The target is a bacterial relaxase.

Target sequence: MKTHTTNYKNTFIEVAEDSPVLQSEIPPLKRNRTLANIQYEMIAANPYKYSSDDVMFECFAIKNDISEVERSEARKEFFSKGQACFRSSALGKRYGFGIHHDAEGKVALYPVESTEYERFANDESVAHVKAMRTKRG

Starting minibinder: SEEEELLEEIYDFMEDLPEMYFPESNDEKFAMLDRFLEREAQAEAQQQGGQNANQRHFTEEERERLRAIFKRMIDDFREQMRQQ

A model of the two together, with the target as the first chain:
Amino acid sequence: MKTHTTNYKNTFIEVAEDSPVLQSEIPPLKRNRTLANIQYEMIAANPYKYSSDDVMFECFAIKNDISEVERSEARKEFFSKGQACFRSSALGKRYGFGIHHDAEGKVALYPVESTEYERFANDESVAHVKAMRTKRG
Amino acid sequence: SEEEELLEEIYDFMEDLPEMYFPESNDEKFAMLDRFLEREAQAEAQQQGGQNANQRHFTEEERERLRAIFKRMIDDFREQMRQQ
């Protein structure tokens, strides 16, 4: 069985090229809790505690009401197929957050307007990618 | 504008899918859009106590444009996933 991962290491995911956002925005609460809500809440409160895989599976588990007893098997099944990484997240596509993956693959958020974002964006020792584009005009 | 707001809601719907089950066939893509629009209409009715006094109606041109936009969004996402 092939096991997939969404993890990056020592990588900074910059906001999308086509993002017009100059100031970050905490993802607004909509009629239902969104993936961006879960991702923001989990990472902002717990910088560098979780890997990308941890966050992506948590989103899946919450949205599908996976019980604690079921989680181990559900996680194996979830990663038996390729899953979207943080390049697909609205955090970088719409809400103005850079996402840093450290050497262990743990993630933290950095608002696009922050000094820390600028430091990572100019740090040649870190790999750089951009969030996926969201609009085609 | 109302169209821009609807497009943002469609983007939110797509981004809220926890798995990457985006269909290749146009029939399935349009079925996804239909389910989303039905869900939004039901949510408005429930919030207003079952009445749809101000529910928006789309012209055939608007519906065709939404379908074209939604198809492009799914096709673009699938292409970006292949490059991941």

All the structures and outcomes described here are computed predictions, and none has been measured at the bench.

## Step 1: Positions 17 and 76

Leu17→Val/Asp76→Glu in the binder decreases predicted affinity. The changes shorten a hydrophobic side chain in helix 1 and lengthen an acid in helix 3. Neither this variant nor the starting binder is placed reliably on the target, so contacts cannot explain the loss. The starting sequence remains the working design.

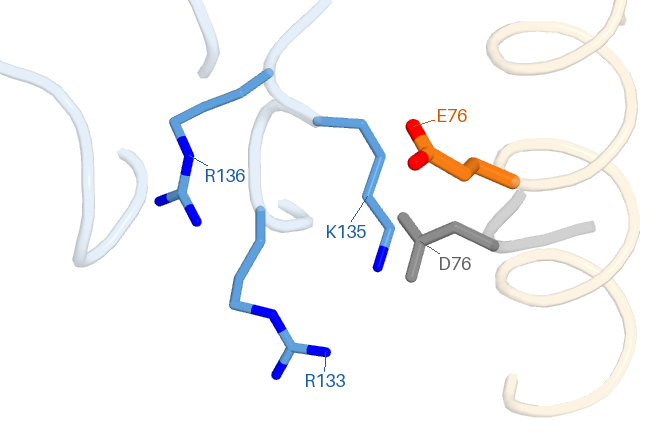
Asp76→Glu near target Arg133, Lys135 and Arg136, with the old side chain gray, the new one orange and target residues blue. The close-ups each come from a single predicted structure, whose polar contacts are dashed; a bond that most other predictions lack is treated as absent in the text.

## Step 2: Positions 40 and 84

With Glu40→Asp/Gln84→Arg, predicted affinity decreases. The acid in helix 2 keeps its charge but loses reach, while the binder's last residue gains a positive side chain. The binding mode is still uncertain and offers no explanation. Both changes are dropped.

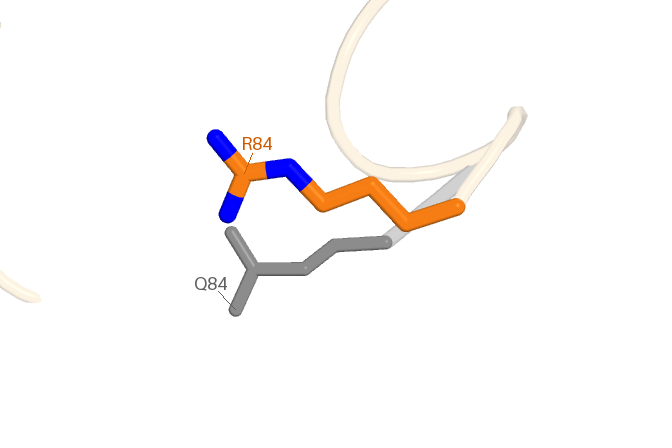
Gln84→Arg, with the old binder laid onto the new pose and no target residue near enough to draw.

## Step 3: Positions 9 and 15

Glu9→Gln/Glu15→Val lowers predicted affinity. Both changes remove negative charge from helix 1, and valine, branched close to the backbone, is a poorer helix former than glutamate. Either effect could matter, but there is no dependable pose to judge from.

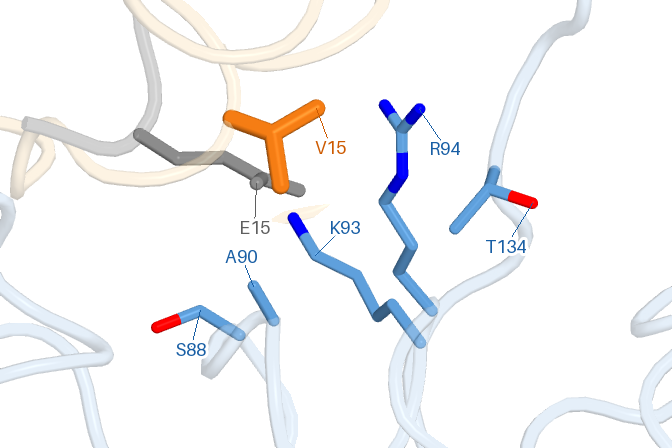
Glu15→Val with target Ser88, Ala90, Lys93 and Arg94.

## Step 4: Positions 80 and 81

Gln80→Phe/Met81→Phe puts adjacent aromatic rings near the end of helix 3, and predicted affinity decreases. Large hydrophobic groups generally help only when they meet a surface of matching shape. Here the binder still finds no settled position, so the cause stays open.

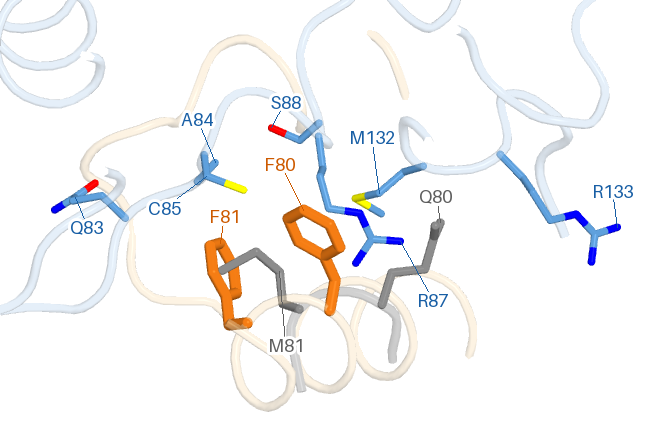
Gln80→Phe/Met81→Phe with target Gln83, Ala84, Met132 and Arg133.

## Step 5: Positions 11 and 19

Tyr11→Asp/Glu19→Met leaves predicted affinity about the same. Helix 1 trades an aromatic ring for an acid at one site, and an acid for a flexible hydrophobic chain at the other. The pose remains unresolved, and the starting sequence is still the working design.

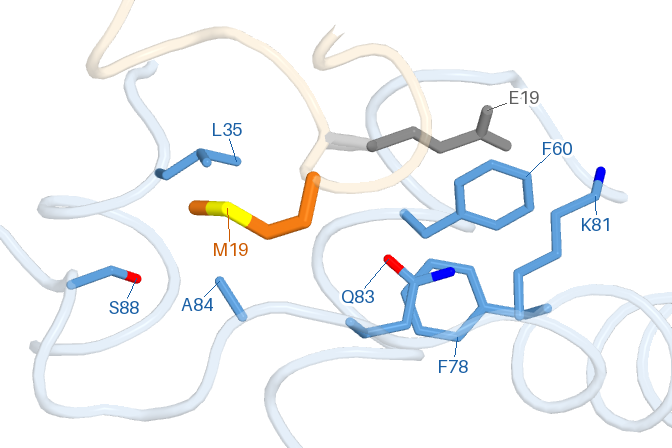
Glu19→Met with target Leu35, Phe60, Ala84 and Ser88.

## Step 6: Positions 11 and 19 again

With Tyr11→Leu/Glu19→Gln, predicted affinity increases, and the binder now takes up a defined position. Its Leu11 rests against target Arg94, whose long side chain offers a partly nonpolar surface, and its Gln19 grazes target Ala84.

The previous step also removes the charge at 19, so neutralizing that site does not guarantee a gain. Leucine may suit position 11 better than tyrosine or aspartate, or the amide at 19 may matter; the pair cannot be separated. Both changes enter the working design.

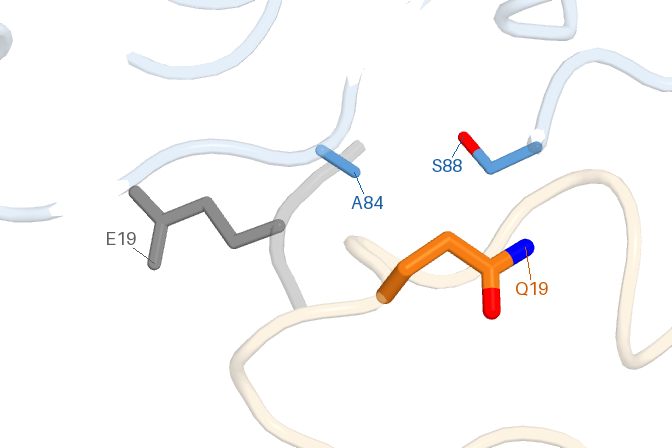
Glu19→Gln beside target Ala84 and Ser88, with the old binder laid onto the new pose.

## Step 7: Positions 73 and 84

Met73→Tyr/Gln84→Tyr brings a large decrease in predicted affinity. In the working design, Met73 of helix 3 lies against target Arg136. The binder's Gln84 hydrogen-bonds to the backbone of target Gln83 and nestles against Cys85 and Met132. With the tyrosines the defined pose is lost, perhaps because rigid rings fit poorly where flexible chains sit. Neither change is kept.

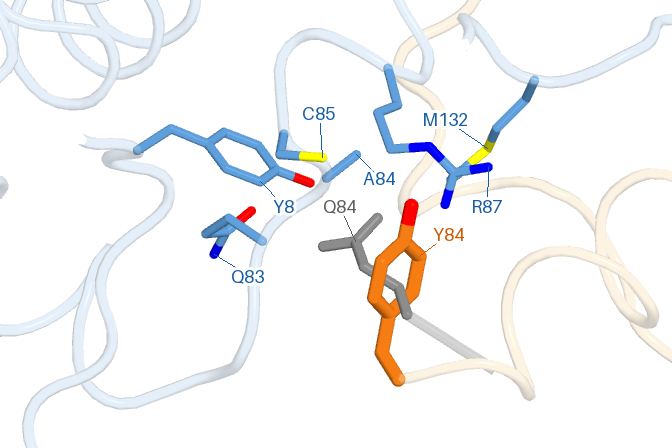
Gln84→Tyr near target Gln83, Cys85 and Met132, with the variant laid onto the earlier pose.

## Step 8: Positions 40 and 81

After Glu40→Gln/Met81→Ile, predicted affinity decreases sharply. The working design has a salt bridge from Glu40 to target Arg31, and its Met81 leans on target Ala84. The variant cannot be placed with confidence. Glutamine gives up the charge, and isoleucine is shorter and more branched than methionine, but this step cannot say which is responsible.

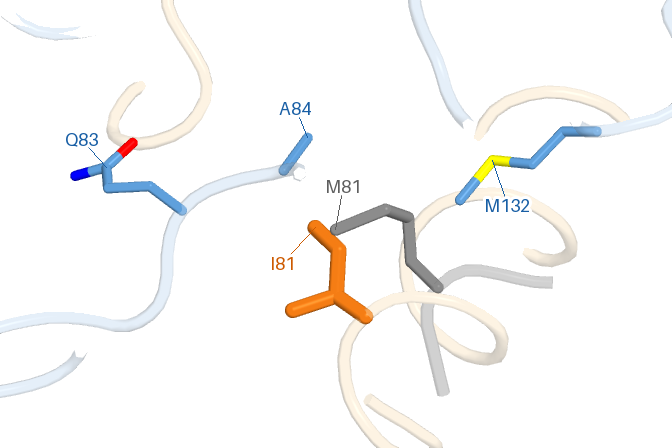
Met81→Ile with target Gln83, Ala84 and Met132.

## Step 9: Positions 40 and 81 again

Glu40→Asp/Met81→Glu decreases predicted affinity, and the pose again becomes uncertain. Aspartate keeps the charge that pairs with target Arg31, though on a shorter arm, while glutamate puts a charge where methionine meets the nonpolar target Ala84. This step and the last both replace binder Met81, which suggests that its packing matters, although neither isolates it.

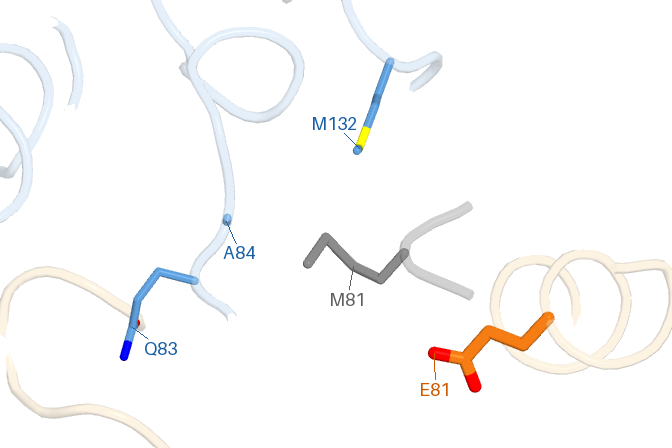
Met81→Glu near target Gln83, Ala84 and Met132, with the variant laid onto the earlier pose.

## Step 10: Positions 12 and 84

For Asp12→Gln/Gln84→Val, the result is a decrease in predicted affinity. Binder Asp12, in helix 1, forms salt bridges with target Lys30 and Arg94, which a neutral glutamine cannot do. Valine at 84 has no side-chain group to hydrogen-bond with the backbone of target Gln83. Either loss could account for the variant's lack of a clear binding mode.

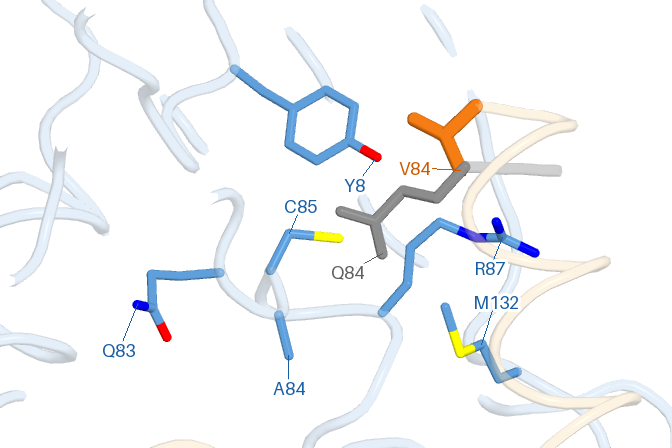
Gln84→Val with target Gln83, Cys85 and Met132.

## Step 11: Positions 12 and 72

Asp12→Gly/Arg72→Phe lowers predicted affinity and leaves the binder without a reliable placement. Glycine removes the acid that pairs with target Lys30 and Arg94, and may also loosen helix 1. In helix 3, binder Arg72 lies against target Gly137 and hydrogen-bonds to its backbone, a bond that a phenyl ring cannot supply. Both replacements of Asp12 accompany a loss, consistent with a useful charge there.

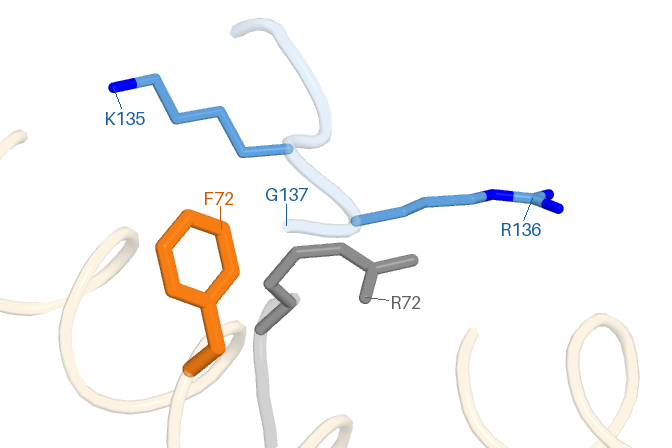
Arg72→Phe with target Lys135, Arg136 and Gly137.

## Step 12: Positions 15 and 30

With Glu15→Asp/Phe30→Leu, predicted affinity is essentially unchanged. Binder Glu15 touches target Ala90 and forms a salt bridge with Arg94. Aspartate keeps these contacts and also pairs with target Lys93, so this basic patch seems to accept either acid. Position 30, in helix 2, makes no lasting contact with the target as either residue. The working design stays as it is.

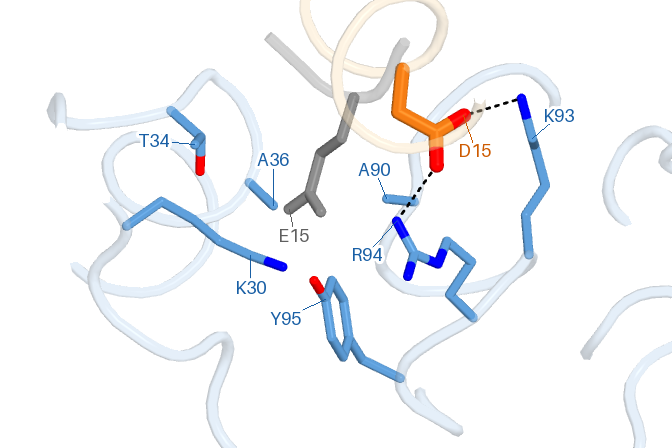
Glu15→Asp with target Ala90, Lys93 and Arg94.

## Step 13: Positions 23 and 40

Pro23→Asn/Glu40→Met brings a large increase in predicted affinity. Pro23, in the loop after helix 1, has no steady partner, whereas asparagine sits against target Lys81 and hydrogen-bonds to the backbone of Gly82. A small amide is well suited to an exposed loop backbone. Binder Met40 gives up the salt bridge to target Arg31 and only brushes that residue, so the bridge is dispensable here. That points toward Met81→Ile as the likelier problem in step 8.

The pose also shifts. Binder Glu9 now contacts target Arg31 and hydrogen-bonds to the backbone of Arg31 and Asn32. Salt bridges from binder Glu8 to target Arg94 and from binder Asp16 to target Lys63 disappear, as does the bond from binder Gln84 to target Gln83. The gain belongs to the pair of changes, and both are carried forward.

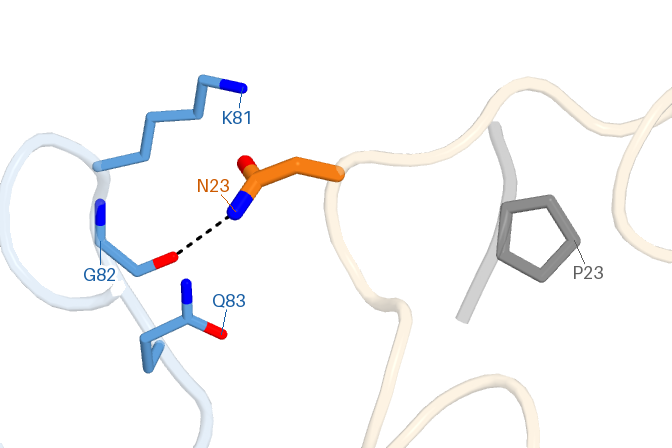
Pro23→Asn beside target Lys81, Gly82 and Gln83, with the old binder laid onto the new pose.

## Step 14: Positions 22 and 44

Following Phe22→Pro/Glu44→Val, predicted affinity increases. Binder Phe22 only grazes target Gly82, and proline lies lightly along Gly82, Gln83 and Ala84. It may stiffen the binder's loop beside Asn23. In helix 2, valine replaces the Glu44 salt bridge to target Arg31 with a glancing contact.

Elsewhere, binder Met40 settles against that arginine and binder Gln47 hydrogen-bonds to it. Binder Met20 trades contact with target Lys63 for Cys59, while Glu9 loses its bond to the backbone of target Asn32. The benefit may therefore be partly indirect. Both changes join the working design.

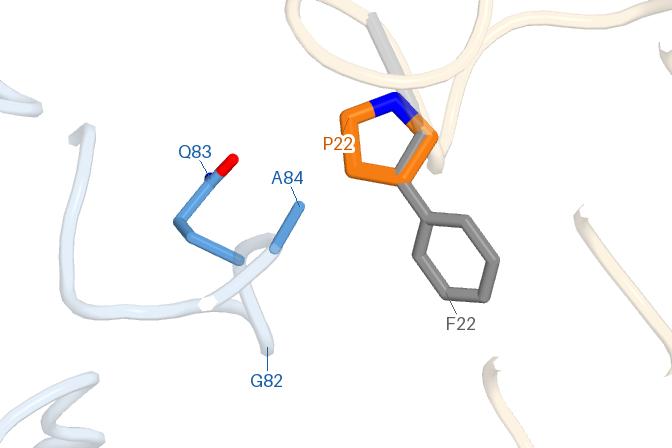
Phe22→Pro with target Gly82, Gln83 and Ala84.

## Step 15: Positions 9 and 69

Glu9→Asp/Ile69→Arg makes little difference to predicted affinity. The shorter acid keeps the salt bridge to target Arg31 but loses the packing and backbone hydrogen bond there. In helix 3, Ile69 hardly reaches target Gly137, whereas arginine rests on it and bonds to the backbone of Arg136.

Binder Asp12 gains a salt bridge to target Lys30, and binder Arg72 gains packing against Gly137, but the binder's Phe77 and Met81 come away from target Ala84. Gains and losses appear to cancel, and the changes are not kept.

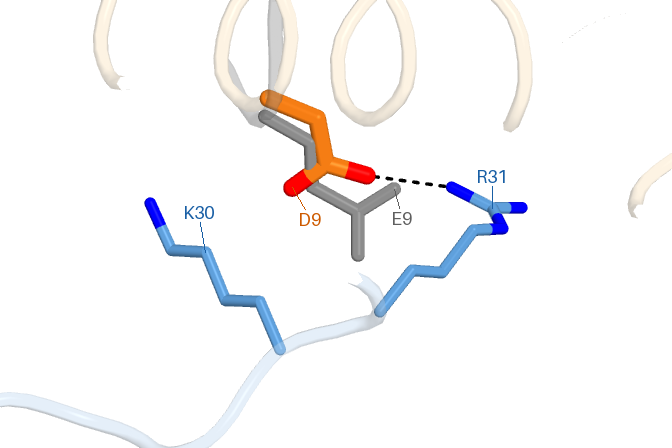
Glu9→Asp with target Lys30 and Arg31.

## Step 16: Positions 43 and 47

Ala43→Glu/Gln47→Glu adds negative charge to helix 2, and predicted affinity holds about level. Position 43 skims target Arg31 before and after, while the hydrogen bond from position 47 to that arginine becomes a salt bridge. The extra charge may add little because binder Glu9 already pairs with Arg31. Neither change is adopted.

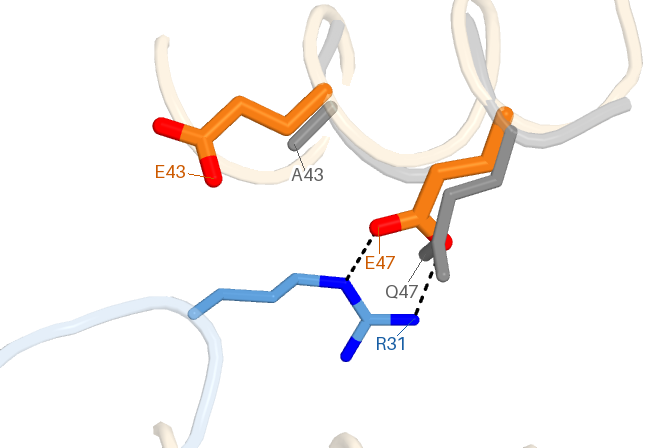
Ala43→Glu/Gln47→Glu with target Arg31.

## Step 17: Positions 27 and 51

With Asp27→Ala/Gln51→Arg, predicted affinity stays much the same. Position 27 in helix 2 and position 51 in the following loop make no persistent target contact in either form. Binder Met20 regains its contact with target Lys63 without evident benefit, and the working design is retained.

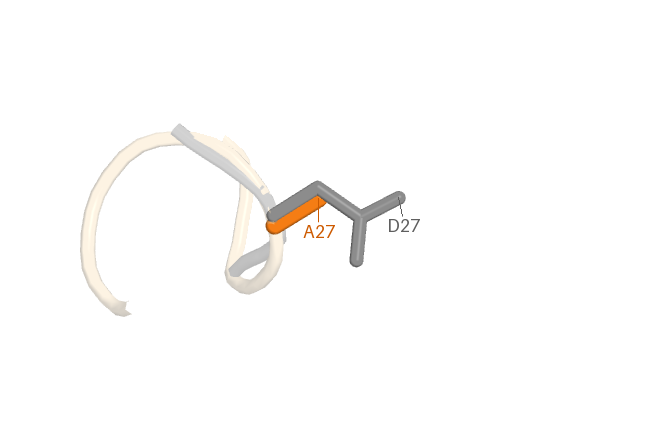
Asp27→Ala, with no target residue near enough to draw.

## The best design

The best design is the one from step 14, carrying Tyr11→Leu/Glu19→Gln/Phe22→Pro/Pro23→Asn/Glu40→Met/Glu44→Val. Its predicted affinity is far higher than that of the starting binder, and its interface is modelled with confidence.

Final sequence: SEEEELLEEILDFMEDLPQMYPNESNDEKFAMLDRFLERMAQAVAQQQGGQNANQRHFTEEERERLRAIFKRMIDDFREQMRQQ

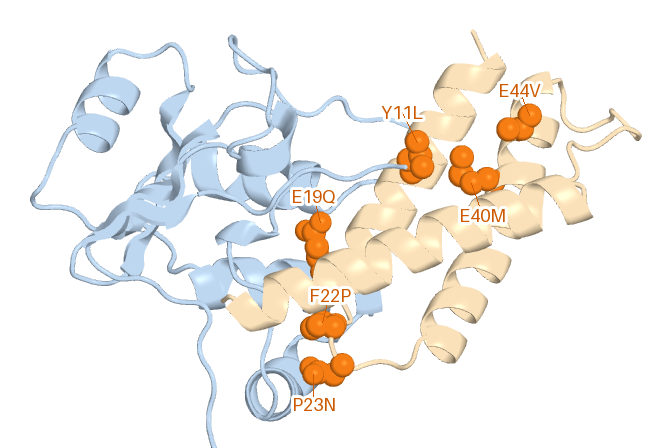
The whole final complex, with the target pale blue, the binder pale orange and side chains that differ from the start as orange spheres.

## What this target wants

The predictions favor acids along helix 1 facing the target's basic residues. In the final complex, binder Glu8, Asp12 and Glu15 pair with target Arg136. Asp12 and Glu15 also reach target Arg94, Glu15 reaches Lys93, and binder Glu9 pairs with target Arg31. Aspartate appears acceptable at 9 and 15. Leucine is favored at 11, although its final contact is a hydrogen bond from its own backbone to target Arg136.

Amides are favored where the target offers backbone: binder Gln19 bonds to target Ser88, Asn23 to Gly82, Gln80 to Arg133, and Gln84 to Gln83 and Cys85. Proline suits position 22 in the binder's loop.

Hydrophobic side chains supply the packing. Binder Met20 lies against target Leu35, Cys59 and Phe60, with binder Tyr21 also on Phe60. In helix 3, Met73 meets target Arg136, while Phe77 and Met81 cover target Ala84. Near target Arg31, helix 2 does well with neutral Met40, Val44 and Gln47, and added acids bring no predicted gain.

The predictions argue against removing the acid at 12, replacing Met81 or Gln84, and putting aromatic rings at 72, 73 or 80. Because every change comes paired with another, these preferences for single positions remain inferences.